Designing a nanobody against a bacterial N-acetyltransferase

The nanobody covers a patch of helices and loops on a bacterial N-acetyltransferase, where aromatic side chains lie among acidic and small polar ones. All structures here come from modelling, and every binding outcome is computed from them rather than measured.

Target sequence: MEGEFYIATEREKMDTPFIHKYLSENSYWAKGRTMELVLKSMENSLCFGVFNKNDQQVAFARLVTDYVVFAWLMDVFVDSEYASQGIGKMLVRHIVQLPELRNVNGIGLRTNDAHGFYEKFGFEKISEPQTWMLRKNK

Starting nanobody: EVQLVESGGGLVQAGGSLRLSCAASGSNLGYSFNRWYRQAPGKQRELVASISPGGSTNYVDSVKGRFTISRDNAENTLYLQMNSLKPEDTAVYYCWDLPNPLGDEQYWGQGTQVTVSS

The predicted pose of the binder on its target:
């Protein structure tokens, strides 16, 4: 199982057509996102790809972080044809164990559907949501 | 627990129409990958149609233009509209739900029989 897939972070290994297609067409959170916006978000994130033995990309995630204070996990997905093979667990475990994040107090994310999955990695609902503020950009 | 209950099957004359429903509980289909499968007697279960969380649909060639997969998020129900039915469409039809491809869980309904008479 683990020998069948590997993680890489090099920008040049990322299959941007694959990532764009999933985010724009299959995701509920990024529906209609343009290639230009996908590329811009990737340029401003630490990107993770999971690849099979044939170097085809089967999963993606990106982390927005300054490595000191803030880390936010975004656009996490596994190709549905590769579901139930432990790829999501492999990807998230890798990210939460990154030594580069040793100074960051934690990693945040938003999800509508995967709370039980993330809880296995120590994520919890924010206990004091009133301490979070949002200014809508319109 | 996720539960999927299919309905809407039955006996229909060739050329007719049926609409299958799959009511889901324990899962929000609006965030899921969903599929309809079918299994004819003595044959392996085969994919018929799929719909992604974002609403993208795909169909096996034998049903393109005749079948439509759709989802009603307010009722948490998956549909398969089957038009221009043929005897070869006779099968038990199964609803399938993958609530979260990051995890390992997928779910099946018990199936509903569709019989198309010549």
């Amino acid at each position: 199982m683990e020998g069948e897939f590997y993680i890489a972070t090099e920008r040049e290994k990322m299959d941007t057509p694959f990532i764009h297609k999933y985010l724009s067409e299959n995701s509920y959170w990024a529906k209609g996102r343009t290639m230009e916006l996908v590329l811009k978000s990737m340029e401003n994130s630490l990107c993770f790809g999971v690849f099979n033995k044939n170097d085809q990309q089967v999963a993606f995630a990106r982390l927005v972080t300054d490595y000191v204070v803030f880390a936010w996990l975004m656009d996490v997905f596994v190709d549905s044809e590769y579901a139930s093979q432990g790829i999501g667990k492999m990807l998230v475990r890798h990210i939460v164990q990154l030594p580069e994040l040793r100074n960051v107090n934690g990693i945040g994310l938003r999800t509508n559907d995967a709370h039980g999955f993330y809880e296995k990695f120590g994520f919890e609902k924010i206990s004091e949501p009133q301490t979070w503020m949002l200014r809508k950009n319109k | 627990e996720v539960q999927l209950v299919e309905s809407g099957g039955g006996l229909v004359q060739a050329g007719g129409s049926l609409r299958l429903s799959c009511a889901a509980s324990g899962s929000n289909l609006g965030y899921s990958f969903n599929r309809w499968y079918r299994q004819a007697p003595g044959k392996q279960r085969e994919l018929v149609a799929s719909i992604s969380p974002g609403g993208s649909t795909n169909y096996v060639d034998s049903v393109k233009g005749r079948f439509t997969i759709s989802r009603d998020n307010a009722e948490n129900t998956l549909y398969l509209q089957m038009n221009s039915l043929k005897p070869e469409d006779t099968a038990v039809y199964y609803c399938w739900d993958l609530p979260n491809p990051l995890g390992d869980e997928q779910y099946w309904g018990q199936g509903t029989q569709v019989t198309v008479s010549s």

Numbering runs sequentially along each chain, without an antibody scheme. Mutations are always in the binder, and each variant is compared with the parent sequence, the best design so far.

Variant 1. Binder P101, in CDR3, only grazes target Y22, V78, S80 and A83, while binder D104 contacts target S84 and forms a salt bridge with K89. What would you expect from P101E with D104E? Result: Expect stronger binding; this becomes the parent sequence. E101 lies against target W29 and F77 and makes a backbone hydrogen bond with V78, though it sits near the like-charged D113. E104 keeps a backbone bond to target S84 and trades the salt bridge for packing against F117. Replacing proline frees a backbone NH, and glutamate reaches farther than aspartate, so either mutation could be helping.

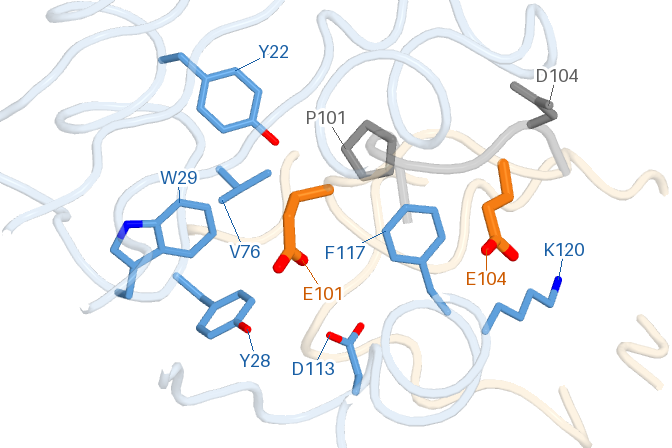
P101E and D104E near target W29, D113 and F117, with the old binder laid onto the new pose, old side chains in gray, new ones in orange and target residues in blue. Here and below, any dashes link polar atoms that lie close in one sampled model; the text follows the consensus of the predictions, so the two can differ.

Variant 2. Binder Y31, in CDR1, rests on target Y28, N112 and D113, and binder P53, in CDR2, also meets Y28. Is the variant with Y31K and P53V a poorer binder than the parent sequence? Result: Yes, it is predicted to be far poorer. No reliable binding pose emerges. Removing both rings may undo the packing around target Y28.

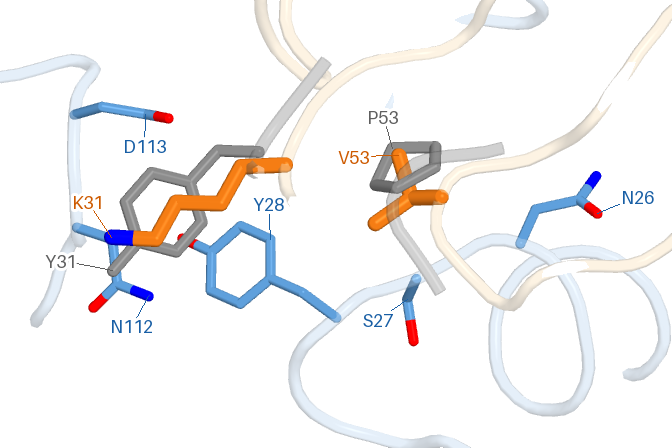
Y31K and P53V beside target N26, Y28, N112 and D113.

Variant 3. Binder L98 covers target S80 and A83, while binder E101 and E104 reach target W29, F77, V78, S84 and F117. Would passing over L98G, E101P and E104D together mean missing a better binder? Result: No, predicted binding declines sharply, and the placement of the nanobody is uncertain. This is simply the starting design plus L98G, so a loss larger than the gain in variant 1 suggests that the leucine contributes too.

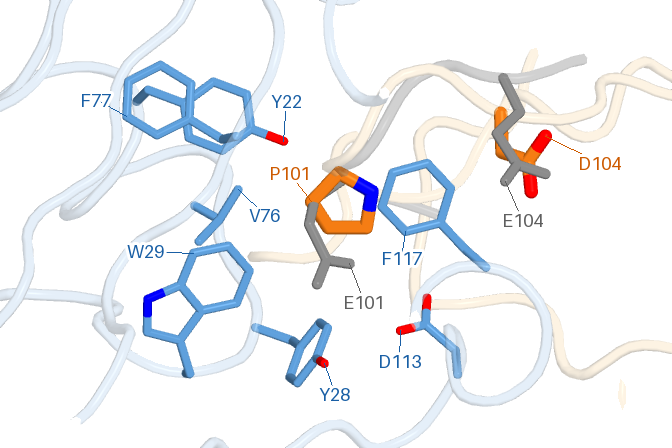
E101P and E104D among target W29, F77, D113 and F117.

Variant 4. Binder L102 nestles against target F117 and Y118, and binder G103 bonds backbone to backbone with target S84. Is it true that L102Y with G103K would leave binding unaffected? Result: No, computed binding drops steeply, with no trustworthy pose. Two larger side chains may crowd a stretch of CDR3 that lies close to the target.

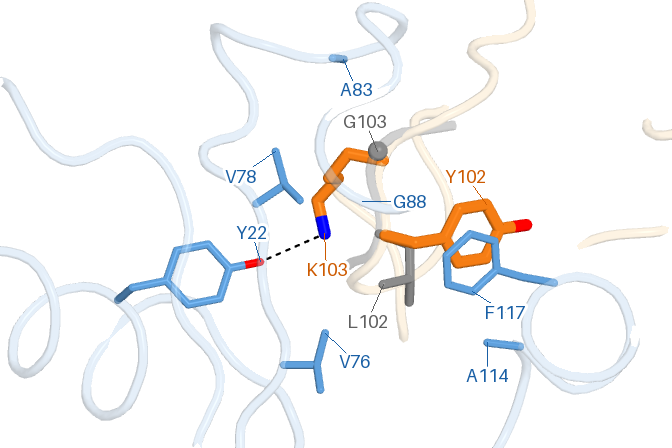
L102Y and G103K near target V76, V78, A83 and F117.

Variant 5. Binder Y31 contacts target Y28, N112 and D113; binder F33 contacts target Y22, N26 and S80; and binder E104 contacts target S84 and F117. What should happen with Y31T, F33L and E104Q? Result: Expect much weaker binding. The complex is too uncertain to assign contacts. Losing two aromatic rings from CDR1 is a plausible cause, but the lost charge cannot be excluded.

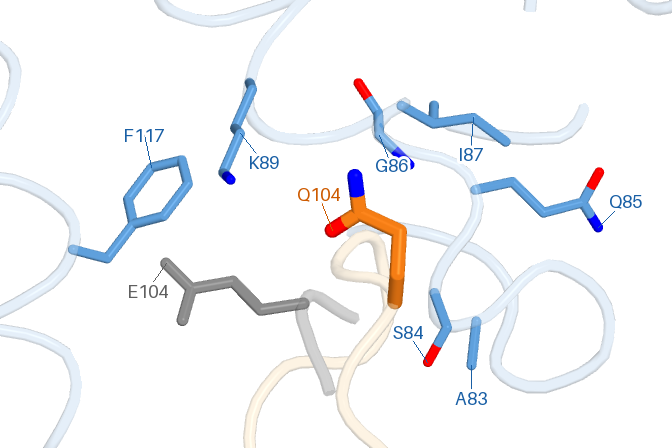
E104Q near target S84, K89 and F117, with the variant laid onto the earlier design's pose.

Variant 6. Binder S56, in CDR2, hydrogen-bonds to the backbone of target E25, and binder E105 just brushes target S84. Do S56A and E105D make a poorer binder? Result: No, the prediction is for a roughly equivalent one, and the parent sequence stays. A56 loses the bond and only skims target E25 and N26, while D105 remains peripheral. The serine's bond is probably worth little, perhaps because water can replace it.

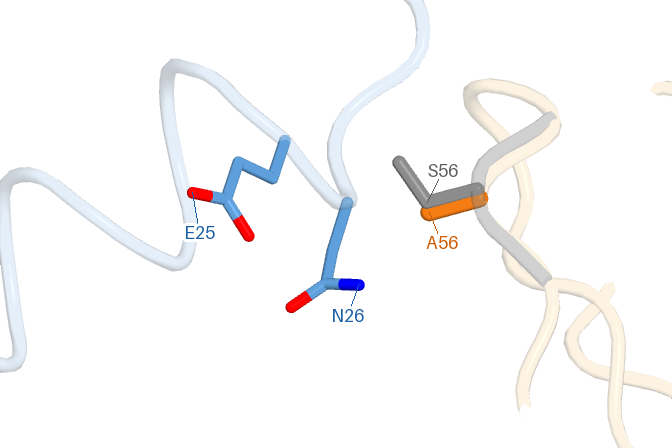
S56A next to target E25 and N26.

Variant 7. Binder F33 lies against target Y22, N26 and S80, while binder R35 hydrogen-bonds to S80 and forms a salt bridge with target E81. Would dropping F33R with R35K from the panel sacrifice a better binder? Result: No, modelled binding declines. R33 still meets target Y22 and S80 and adds a bond to S80, but loses its packing against N26. K35 keeps only the salt bridge. An aromatic face may fit here better than arginine, and lysine offers fewer hydrogen-bond donors than the arginine it replaces.

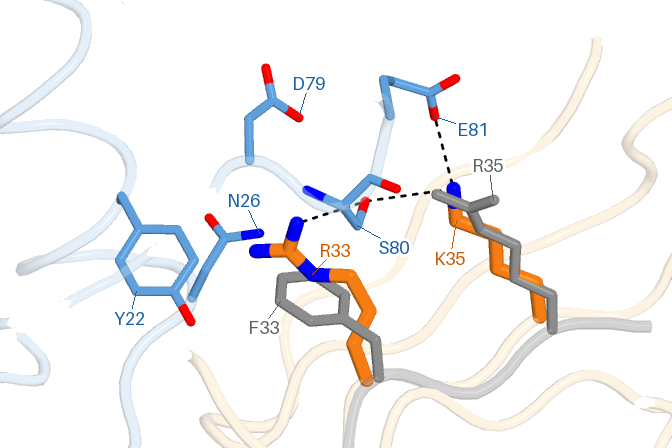
F33R and R35K facing target Y22, N26, S80 and E81.

Variant 8. Binder F33 covers target Y22, N26 and S80, and binder N100 leans on target A114. Would binding be unaffected by F33L with N100R? Result: No, it is predicted to fall a long way, and no convincing pose is found. Leucine may cover too little surface, or arginine may be too bulky beside A114.

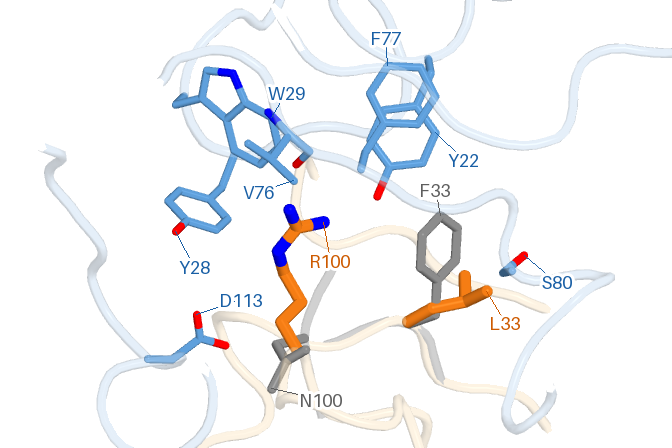
F33L and N100R near target Y22, W29, S80 and D113, with the variant laid onto the earlier design's pose.

Variant 9. Binder Y31 sits on target Y28, N112 and D113, binder N100 on target A114, and binder L102 on target F117 and Y118. What would you expect from Y31L, N100E and L102V? Result: Expect far weaker binding. Without a dependable pose the reasons are guesses: glutamate could be repelled by target D113, and valine could fall short of the aromatic pair.

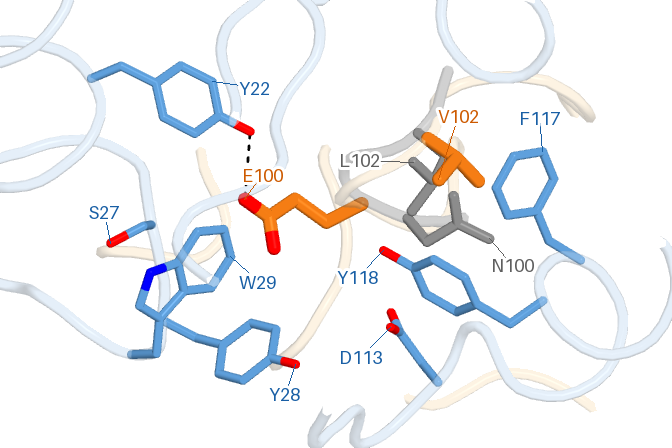
L102V and N100E among target Y28, D113, F117 and Y118.

Variant 10. Binder Y31 meets target Y28, N112 and D113, and binder L98 meets target S80 and A83. Is the variant with Y31V and L98F a poorer binder? Result: Yes, much poorer by prediction, and its position on the target is unresolved. Valine may be too short, or phenylalanine too large for the space leucine occupied.

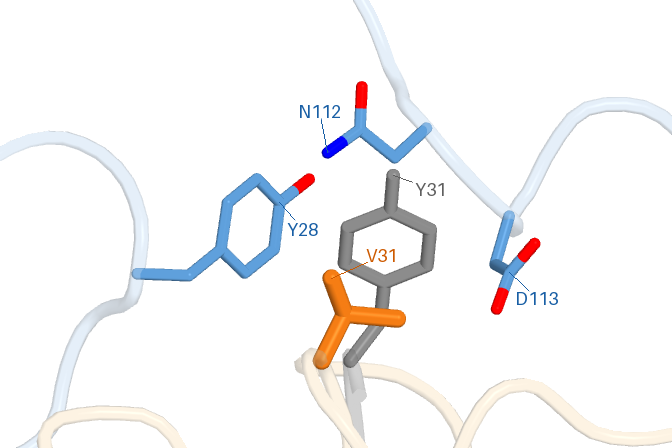
Y31V beside target Y28, N112 and D113.

Variant 11. Binder Y31 and F33 cover the patches around target Y28 and Y22, respectively, and binder Q106 bonds through its backbone to target S84. Would skipping Y31I, F33W and Q106V together mean missing a better binder? Result: Yes, predicted binding improves, and all three enter the parent sequence. I31 retains packing on target Y28, N112 and D113, and V106 retains the backbone bond. W33 keeps the phenylalanine's contacts and adds a hydrogen bond to target Y22. Its indole NH offers a plausible explanation, although no mutation is isolated.

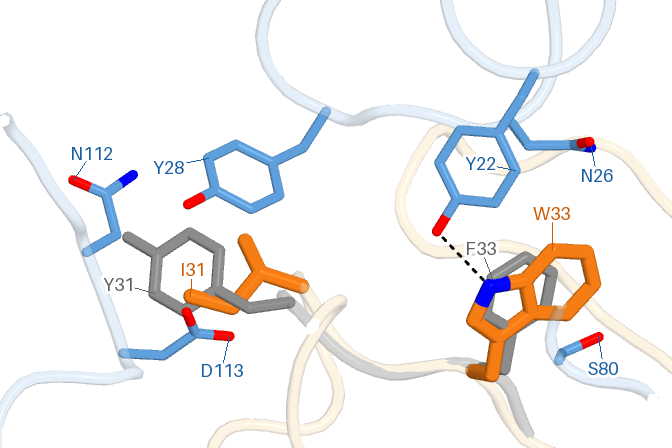
F33W and Y31I with target Y22, N26, Y28, S80 and D113.

Variant 12. Binder I31 touches target Y28, N112 and D113, with binder P53 also against Y28. Is it true that I31P with P53T would leave binding unchanged? Result: No, computed binding drops greatly, leaving no well-defined pose. Adding one proline and removing another could reshape both loops around target Y28.

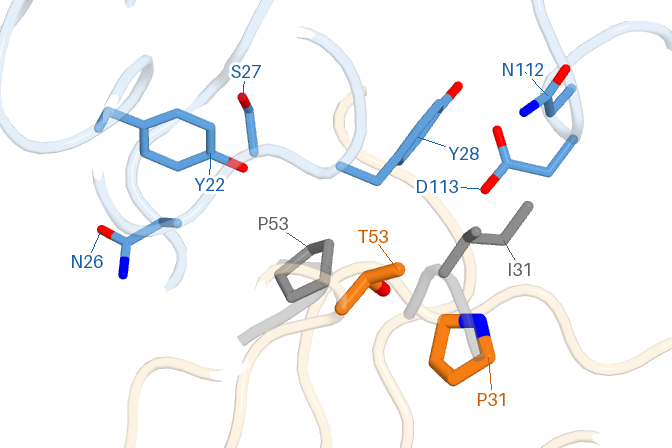
I31P and P53T near target N26, Y28 and N112, with the variant laid onto the earlier design's pose.

Variant 13. Binder P99 makes only glancing contact with target D113, and binder E104 rests against target F117. What would P99K with E104H do? Result: Expect much weaker binding. K99 still grazes D113 and H104 still meets F117, so the contacts do not explain the loss. The proline's rigidity or the glutamate's charge may matter.

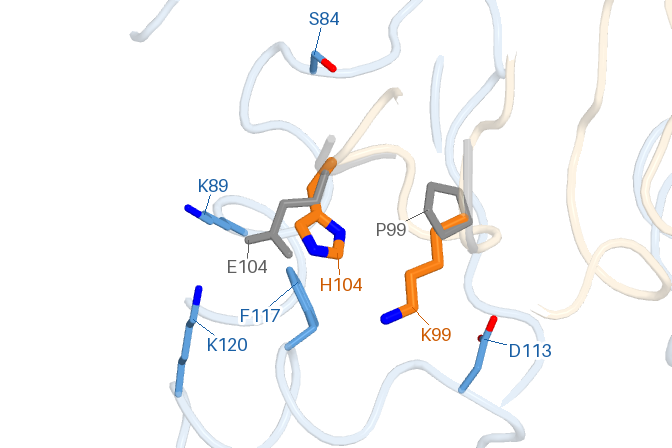
E104H and P99K near target K89, D113, F117 and K120.

Variant 14. Binder I31 lies on target Y28, N112 and D113, while binder G103 offers only its backbone bond to target S84. Do I31F and G103S give a poorer binder? Result: No, it is predicted to be better, and it becomes the parent sequence. F31 covers the same three residues. S103 keeps the S84 bond, adds one to the backbone of target V78, and fits against V78 and A83. Binder E101 also no longer has its charge close to target D113. The added bond, the restored ring and the eased repulsion could each contribute.

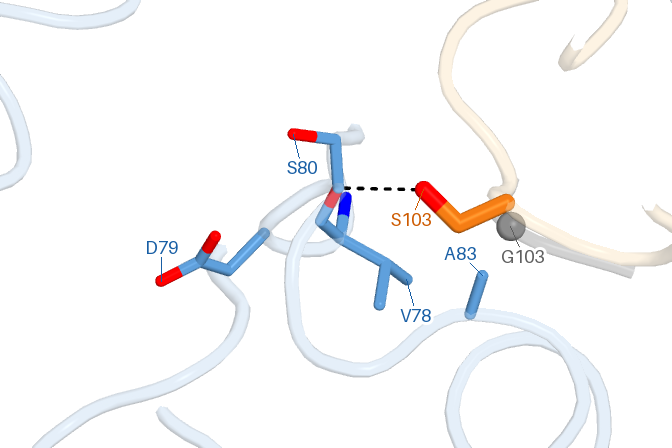
G103S beside target V78, D79, S80 and A83.

Variant 15. Binder W33 bonds to target Y22 and covers N26 and S80, while binder E101 engages target W29, F77 and V78. Would leaving out W33N with E101F forfeit a better binder? Result: No, modelled binding declines severely, with no credible pose. Asparagine probably cannot replace the broad indole surface, and a rigid phenyl ring may not fit where the flexible glutamate does.

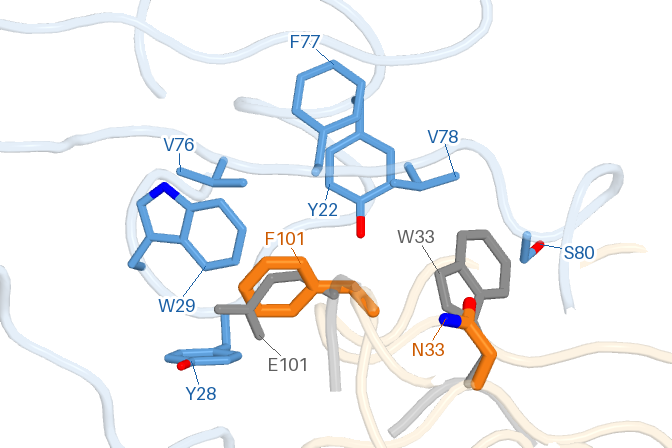
E101F and W33N among target Y22, W29, F77, V78 and S80.

Variant 16. Binder W33 contacts target Y22, N26 and S80, and binder E104 contacts target S84 and F117. Would restoring the starting residues through W33F and E104D leave binding unaffected? Result: No, predicted binding drops sharply. F33 keeps the packing but lacks the bond to target Y22. D104 regains the salt bridge with target K89 but leaves F117, and binder R35 loses its bond to target S80. As in variant 1, the salt bridge appears in the less favored design, suggesting that it does not make up for the contacts lost.

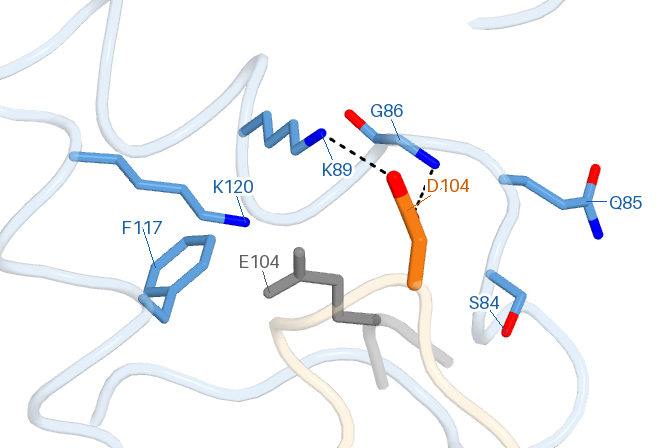
E104D near target S84, K89, F117 and K120.

The best design is variant 14, which differs from the start by Y31F, F33W, P101E, G103S, D104E and Q106V. It is predicted to bind far better than the starting nanobody, with moderate confidence in the modelled interface.

Final nanobody: EVQLVESGGGLVQAGGSLRLSCAASGSNLGFSWNRWYRQAPGKQRELVASISPGGSTNYVDSVKGRFTISRDNAENTLYLQMNSLKPEDTAVYYCWDLPNELSEEVYWGQGTQVTVSS

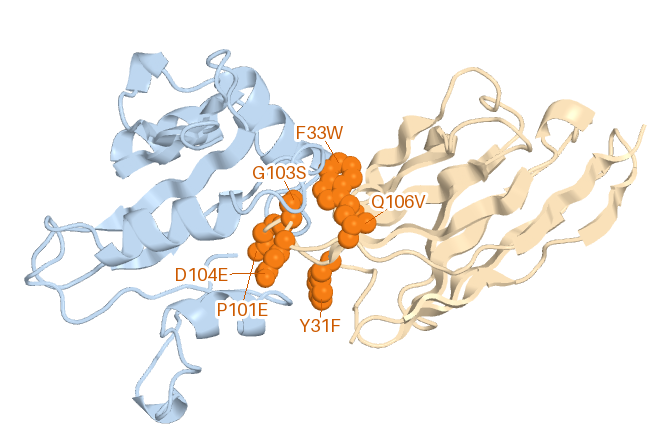
The whole final complex, with the target in pale blue, the binder in pale orange and side chains that differ from the start as orange spheres.

In CDR1, the predictions favor a sizeable hydrophobic side chain at binder position 31 against target Y28, with phenylalanine, isoleucine and tyrosine all accommodated. They also favor tryptophan at 33, which both packs against and bonds to target Y22, and arginine at 35 for target S80 and E81. In CDR2, binder S52, P53 and G54 hold the region of target N26 and Y28, while the hydroxyl of binder S56 seems dispensable.

In CDR3, they favor leucine at 98 against target S80 and A83, leucine at 102 against target F117 and Y118, and a small hydrogen-bonding serine at 103 beside target V78. Glutamates at 101 and 104 lie along target aromatic rings while their backbones bond to target V78 and S84.

The predictions argue against losing the ring at binder position 33, shortening 104 to aspartate, replacing the prolines at 53 and 99, or adding bulky side chains between 98 and 104. Every variant combines mutations, so each preference for a single position remains an inference.